Side-chain changes in a minibinder against a DUF6883 domain-containing protein

The binding site on this DUF6883 domain-containing protein mixes two kinds of chemistry. Its strands expose nonpolar and aromatic side chains, while lysines, an arginine and several amides lie among and around them. A binder has to cover the nonpolar surface without leaving those polar groups short of water or partners.

Target sequence: MKLPNGHLADLGNKIEEYSLNLNHQAGKNKAILFASKLGITLENAELLKQALKEAAINEDVIIQKTNEYGTHYNMKFWLQTEVGESLILAAWIIRSGETFPRLTNCYPVKK

Starting minibinder, 73 residues: DKKERKRMKKLLRKAIRRLKAEGVEDKDNLFAIDEAEHIIEQIQEIDKEGEDPNRMADVEISFDLMMIYLEEN

Backbone model:
Amino acid sequence: MKLPNGHLADLGNKIEEYSLNLNHQAGKNKAILFASKLGITLENAELLKQALKEAAINEDVIIQKTNEYGTHYNMKFWLQTEVGESLILAAWIIRSGETFPRLTNCYPVKK
Amino acid sequence: DKKERKRMKKLLRKAIRRLKAEGVEDKDNLFAIDEAEHIIEQIQEIDKEGEDPNRMADVEISFDLMMIYLEEN
Repeated sequence: MKLPNGHLADLGNKIEEYSLNLNHQAGKNKAILFASKLGITLENAELLKQALKEAAINEDVIIQKTNEYGTHYNMKFWLQTEVGESLILAAWIIRSGETFPRLTNCYPVKK
Repeated sequence: DKKERKRMKKLLRKAIRRLKAEGVEDKDNLFAIDEAEHIIEQIQEIDKEGEDPNRMADVEISFDLMMIYLEEN
């Protein structure tokens, strides 16, 4: 199935403030993976953002669960760059009372 | 709910022990350890400060995604 209202997907600030931020204690090793596997850093963060926005429209998801917080979706998609390629795990939520998906987390899979 | 948070912490701690035993020189294992520890910290904050729907949802989603990652790797 496709992510409901994927064209309205909200990435928030997680890409720049967490996933690609080498200065964030909890996220620095995730940023290292994005850099080493795909060459994605804060300097070309738009590359990852555009890939996630396109994936939100075009890639298949599965429902992980539905509960009082909303519906949780899991997504896997291939991302290829000039540096390399990796399978990306991404998780989305449509919160109870909302109609659009929010990015909760994403990271490269171990090969 | 507090029982589920306790279960998640137990499973995340087991995963961290496994990943450390496999090797901390592996960048993928270092990421997985840090991510699992971050989820535990988020759970501990909820335990102290009380449940909030968005914080609970974020923790549950991050936990489920980590379990998928570990199962497939």

All structures and shifts in binding described here are computed predictions, and none has been checked by experiment.

In the starting design, binder helix 3 lies across the target's strands, with Ile61 and Leu65 on their nonpolar face. Binder helix 2 sets Phe31 against target Asn29, Lys30, Leu33 and Tyr107. Each step changes binder residues in the working design, meaning the best design so far, initially the starting sequence.

Step 1 makes K27E and F31K in helix 2 and A57E and D64E in helix 3, and predicted affinity decreases sharply. No reliable bound arrangement emerges, so the new contacts are unknown. Plausible costs are the loss of the Phe31 ring and a charge where Ala57 rested on target Tyr69.

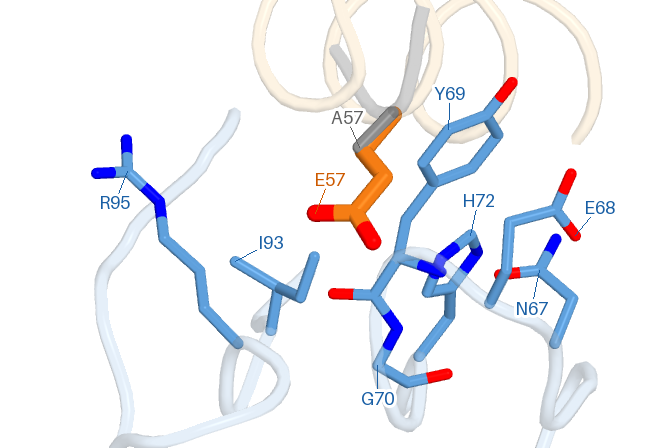
A57E laid onto the earlier pose near target Tyr69, His72 and Arg95, with the old side chain gray, the new one orange and target residues blue. Each close-up shows one of several predicted models, with close polar atoms joined by dashes; a bond that most other predictions lack is treated as absent in the text.

Step 2 pairs K27V with A57S, giving a large decrease in predicted affinity. Binder Lys27 originally lies against target Ile32, and Ala57 against target Tyr69. The variant cannot be placed with confidence, so contacts do not reveal why such modest changes cost so much.

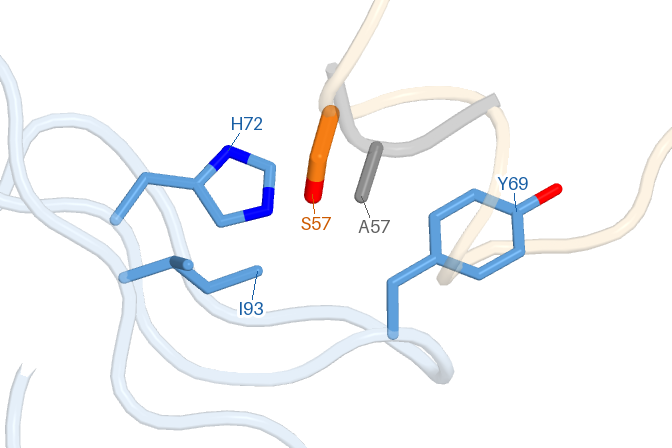
A57S laid onto the earlier pose, beside target Tyr69, His72 and Ile93.

With F31Y, A57Y, D64R and N73L in step 3, predicted affinity decreases steeply. The binding mode is again uncertain. Arginine may be repelled by target Lys65, the salt-bridge partner of Asp64, and a leucine side chain cannot reproduce the hydrogen bond from terminal Asn73 to the backbone of target Lys110.

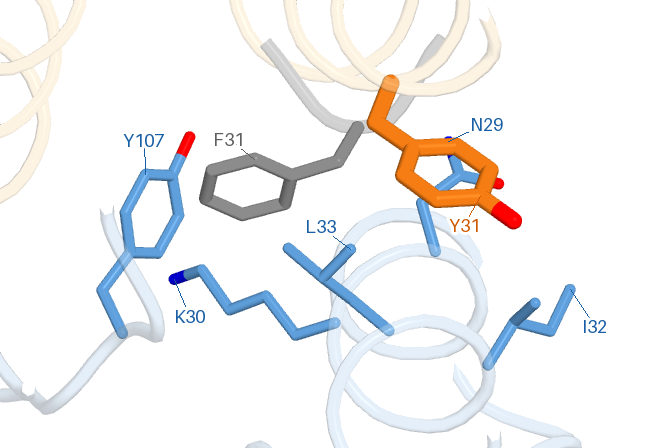
F31Y among target Asn29, Lys30, Ile32, Leu33 and Tyr107.

Step 4 combines F31Y and A57V, and predicted affinity decreases greatly. Both enlarge side chains already touching the target, and no dependable complex results. Every variant so far replaces Ala57, which suggests little room beside target Tyr69, although that position never changes alone.

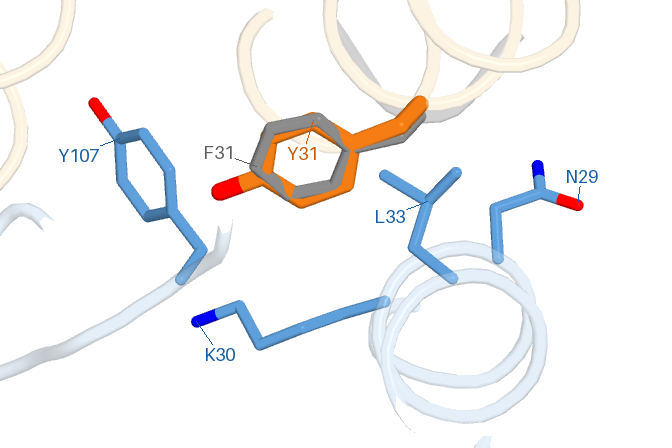
F31Y beside target Asn29, Lys30, Leu33 and Tyr107.

Step 5 introduces K27E, D28Y, D58E and E60I, and predicted affinity increases. In helix 2, Glu27 exchanges the lysine's contact with target Ile32 for a hydrogen bond to Ser36 and a salt bridge to Lys37. That bridge previously belonged to binder Asp28, whose replacement, Tyr28, spreads over target Leu33, Lys37, Val109 and Lys110. In helix 3, Glu58 pairs with target Lys14, which the shorter aspartate hardly reached. Ile60 trades polar bonds to target Lys65 and Asn67 for packing against Lys65, Tyr69 and His72. The gain may come from covering more surface while still pairing with lysines. All four changes are carried forward.

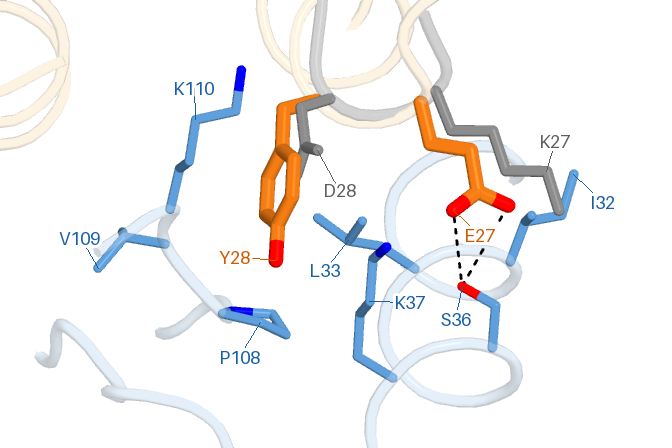
D28Y and K27E with target Leu33, Ser36, Lys37, Val109 and Lys110.

Step 6, E58L with D64A, brings a large decrease in predicted affinity. The salt bridges to target Lys14 and Lys65 both disappear. Leu58 only grazes target Thr104 and Ala64 retains just the contact with target Gln64, so little appears to compensate.

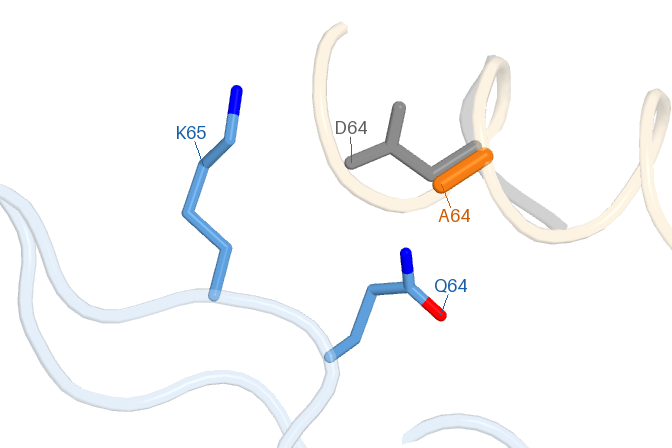
D64A next to target Gln64 and Lys65.

After D34M, E58R, I60A and S62A in step 7, predicted affinity decreases sharply. Met34 touches target Asn29 without the aspartate's hydrogen bond, and Arg58 finds no lasting partner, perhaps because target Lys14 shares its charge. Ala60 gives up most of the isoleucine's packing, while Ala62 lacks the hydroxyl that bonded to target Asn105. Any of these losses could contribute.

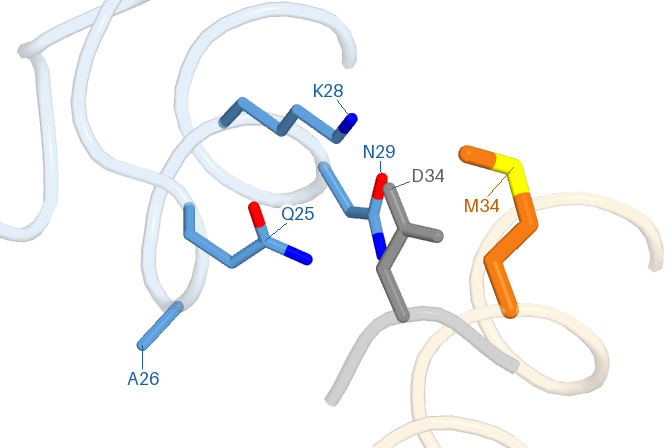
D34M near target Gln25, Ala26, Lys28 and Asn29.

Step 8 makes D34S, N54D, M66L and E72M, with an increase in predicted affinity. Ser34 preserves the hydrogen bond to target Asn29 without a charge, while Asp54, early in helix 3, turns a hydrogen bond with target Arg95 into a salt bridge. Leu66 makes a backbone hydrogen bond with target Tyr107, which Met66 scarcely touched in the working design. Met72 gives up a salt bridge to target Lys76 and lies against that lysine and Val109. The contributions cannot be separated, and all four changes enter the working design.

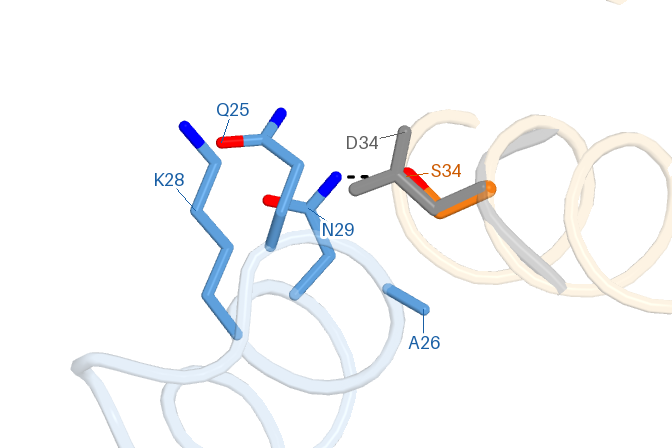
D34S near target Gln25, Ala26, Lys28 and Asn29.

With D1G and E58Y in step 9, predicted affinity increases. The binder's first residue makes no persistent target contact in either form, so position 58 is the likelier cause. Tyrosine replaces the salt bridge to target Lys14 with packing against Lys14 and Thr104. A broad ring with a polar tip may suit these partly nonpolar side chains. Both changes are kept.

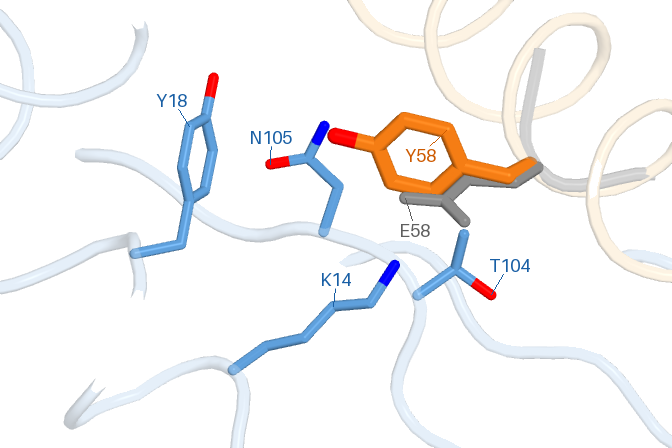
E58Y with target Lys14, Tyr18, Thr104 and Asn105.

Step 10 applies Y28P, H38L, D54Y and I61T, and predicted affinity decreases greatly. Pro28 loses the tyrosine's contacts with target Lys37 and Val109, and the salt bridges from binder positions 27 and 54 vanish. Thr61 gains a hydrogen bond to target Thr104 but leaves Ile93, probably a poor exchange on a nonpolar patch. Leu38 keeps the histidine's neighbors, target Tyr18 and Ala26.

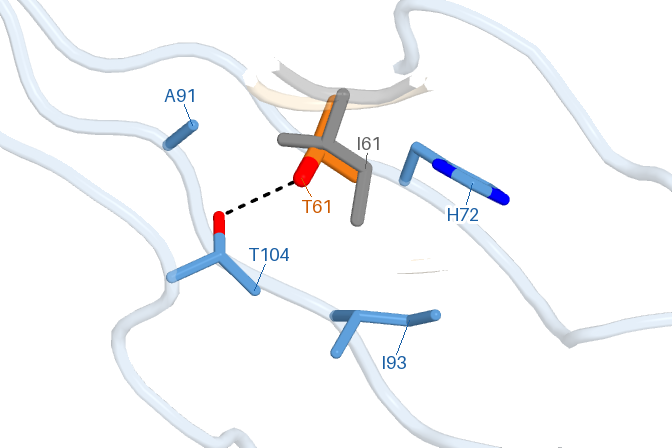
I61T among target His72, Ala91, Ile93 and Thr104.

Y28W, L30F, I60V and D64P make up step 11, where predicted affinity decreases steeply. Trp28 extends to target Pro108, Phe30 makes a backbone hydrogen bond with target Asn29, and Val60 shifts from target Tyr69 to His72. However, Pro64 removes the salt bridge to target Lys65 and probably strains helix 3, since proline cannot donate a helical hydrogen bond. Binder Asp26 also loses its bridge to target Lys110.

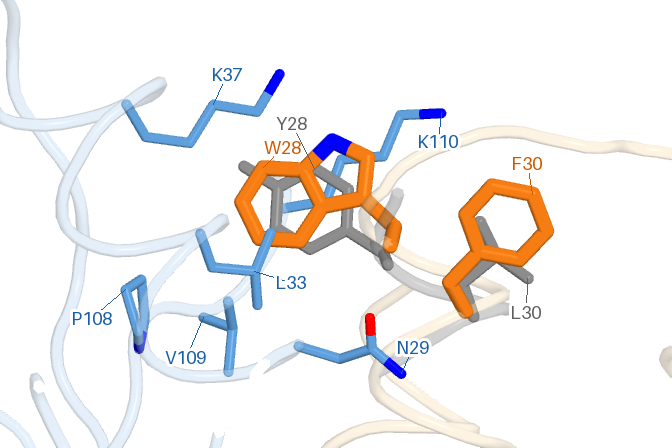
Y28W and L30F beside target Asn29, Leu33, Lys37, Pro108 and Lys110.

Step 12 introduces L30V, P53A, Y58F and L65F, and the decrease in predicted affinity is large. Val30 settles against target Asn29 and Ala53 stays on target Tyr69, but Phe58 holds none of the tyrosine's contacts, hinting at a role for the hydroxyl. Phe65 reaches target Gln64 and Asn74 at the expense of Ala90 and Asn105. Its bulk may displace helix 3, as binder Ile61 and Ser62 also lose contacts.

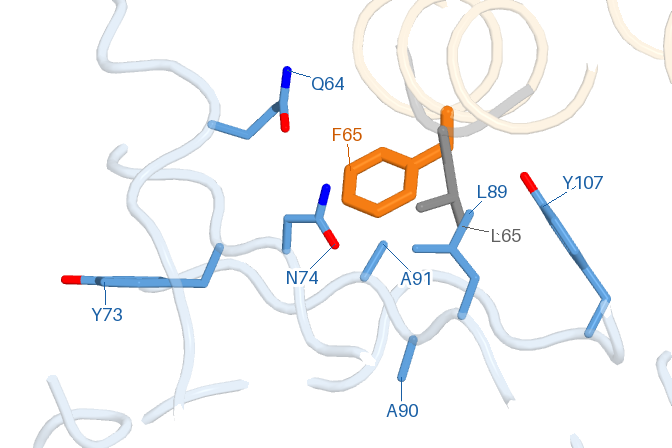
L65F with target Gln64, Asn74, Leu89, Ala91 and Tyr107.

In step 13, D26Y, E35M, L65H and M72H decrease predicted affinity sharply. The model gives no trustworthy placement. The changes remove the acid paired with target Lys110 and the acid hydrogen-bonded to target Tyr18 and Asn105. They also put polar rings where Leu65 covered the nonpolar strand surface and Met72 lay on target Lys76, so several causes are possible.

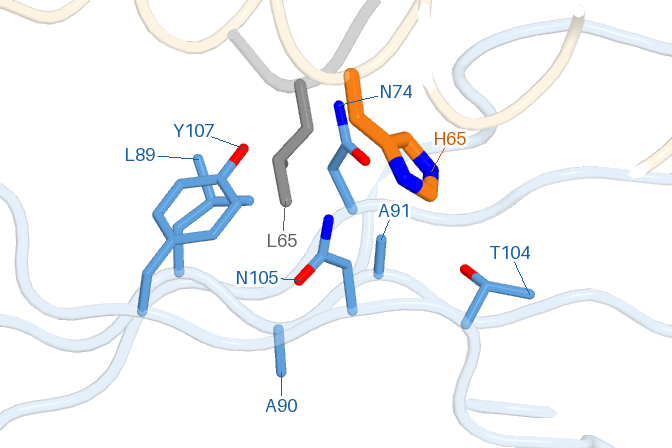
L65H near target Leu89, Ala90, Ala91, Asn105 and Tyr107.

Step 14 pairs F31L with D64E, and predicted affinity decreases. Leu31 keeps most of the ring's partners but loses target Asn29. Glu64 retains the bridge to target Lys65 and adds a hydrogen bond to His72, while binder Ile60 slips off that lysine. The lost packing may outweigh the added polar contacts.

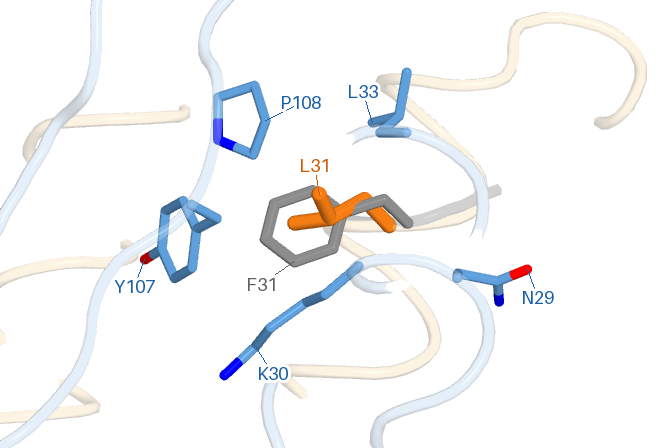
F31L among target Asn29, Lys30, Leu33 and Tyr107.

Step 15 combines D26E, F31V, S34T and D54E, with a decrease in predicted affinity. Thr34 and Glu54 preserve the bonds to target Asn29 and Arg95. Glu26, in a binder loop, no longer bridges to target Lys110, and Val31 falls short of target Tyr107. Side-chain length therefore seems to matter even when chemical character is conserved.

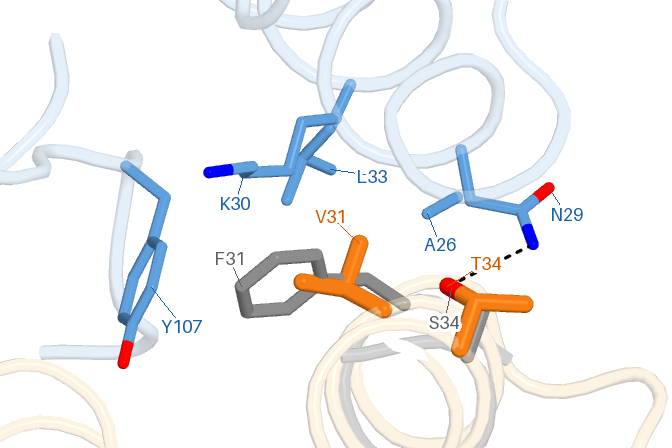
F31V and S34T with target Ala26, Asn29, Lys30, Leu33 and Tyr107.

With F31Y, E35Y, H38L and M56Y in step 16, predicted affinity decreases greatly. Tyr31 adds contact with target Ala26 and Tyr56 remains on target Tyr69, but positions 35 and 38 both let go of target Tyr18. Binder Tyr58 also leaves target Lys14, and Ser62 loses its hydrogen bond to target Asn105. Extra bulk on helix 2 may disturb the seating of both helices.

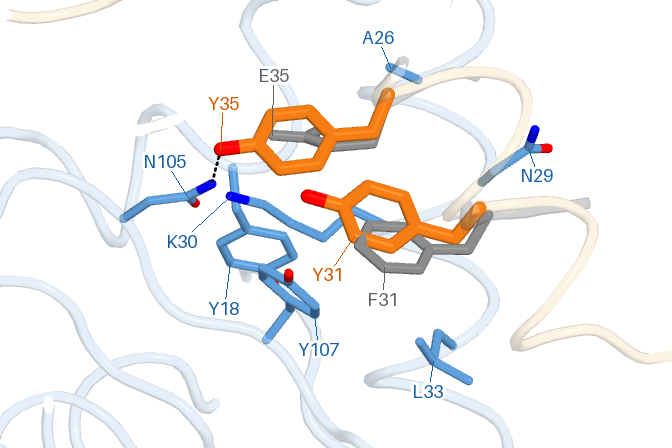
F31Y and E35Y beside target Tyr18, Ala26, Lys30, Asn105 and Tyr107.

Step 17 makes E27A and D54M, and predicted affinity is essentially unchanged. Ala27 gives up the bonds to target Ser36 and Lys37, while Met54 rests against target Arg95 without a salt bridge. The contacts do not explain this tolerance, though exposed ion pairs often contribute little because water competes for them. The working design keeps Glu27 and Asp54.

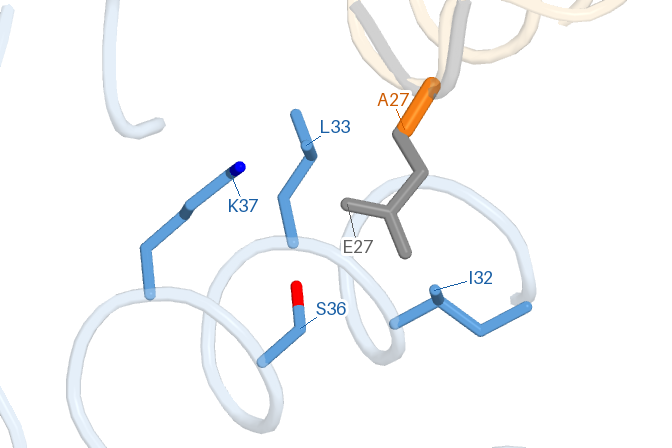
E27A near target Ile32, Leu33, Ser36 and Lys37.

Step 18 applies Y28F, I61M, L65F and I68V, producing a large decrease in predicted affinity. Phe28 keeps the tyrosine's partners, Met61 adds target Ala91 and Trp92, and Phe65 adds target Asn74. Yet Val68 no longer reaches target Leu89, and the hydrogen bond from Ser62 to target Asn105 breaks. Fit along helix 3 appears to count for more than extra contacts.

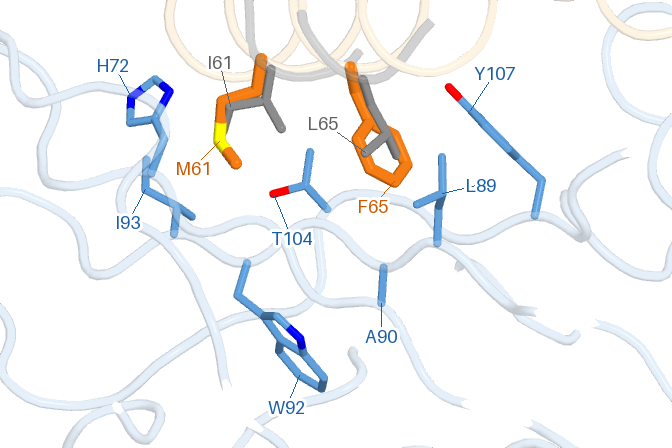
L65F and I61M with target His72, Leu89, Trp92, Ile93 and Tyr107.

After P53E, Y58F, D64S and L65I in step 19, predicted affinity decreases steeply. Glu53 stays on target Tyr69, but Phe58 again loses target Lys14 and Ser64 forfeits the bridge to target Lys65. Ile65 touches only target Asn74 and Tyr107, abandoning Leu89, Ala90, Ala91 and Asn105. Branching closer to the backbone may keep isoleucine from filling the space that leucine occupies.

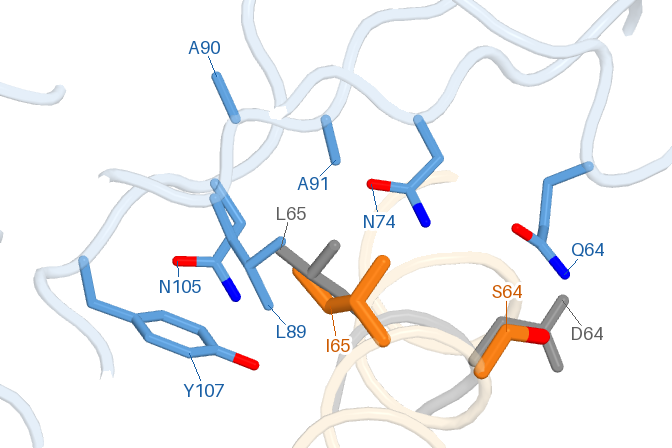
L65I and D64S among target Gln64, Asn74, Leu89, Ala91 and Tyr107.

The best design overall is the working design from step 9, with a large increase in predicted affinity over the start and a confidently modelled interface. Relative to the start, it carries D1G, K27E, D28Y, D34S, N54D, D58Y, E60I, M66L and E72M.

Final sequence: GKKERKRMKKLLRKAIRRLKAEGVEDEYNLFAISEAEHIIEQIQEIDKEGEDPDRMAYVIISFDLLMIYLEMN

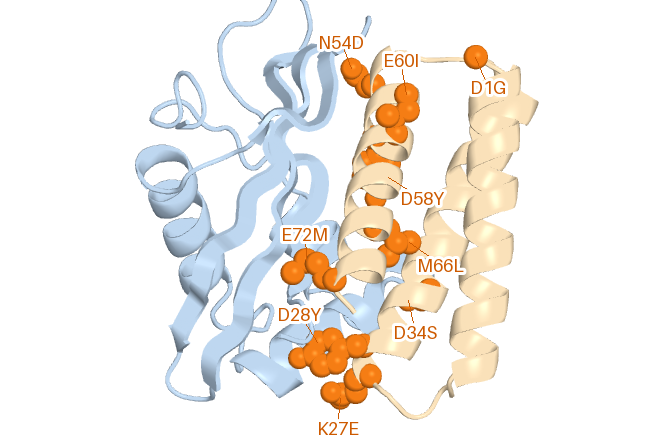
The whole final complex, with the target pale blue, the binder pale orange and side chains that differ from the start as orange spheres.

The predictions favor a closely fitted nonpolar center, although most positions are judged from changes made in groups. On the binder, this means Leu65 over target Leu89, Ala91 and Tyr107, Ile61 against target His72, Ile93 and Thr104, and Phe31 between target Asn29, Leu33 and Tyr107. Alanine suits position 57 beside target Tyr69. Around this center, the favored design lays Tyr28, Tyr58, Ile60 and Met72 against target lysines.

The favored polar contacts join binder Asp64 and Asp26 to target Lys65 and Lys110, binder Ser62 and Glu35 to target Asn105, and binder Ser34 to target Asn29. Acids at binder positions 27 and 54 fit but appear dispensable. The predictions argue against reshaping Leu65, Ile61 or Phe31, enlarging Ala57, placing proline in the contacting helices, and adding bulk at the cost of the Ser62 hydrogen bond.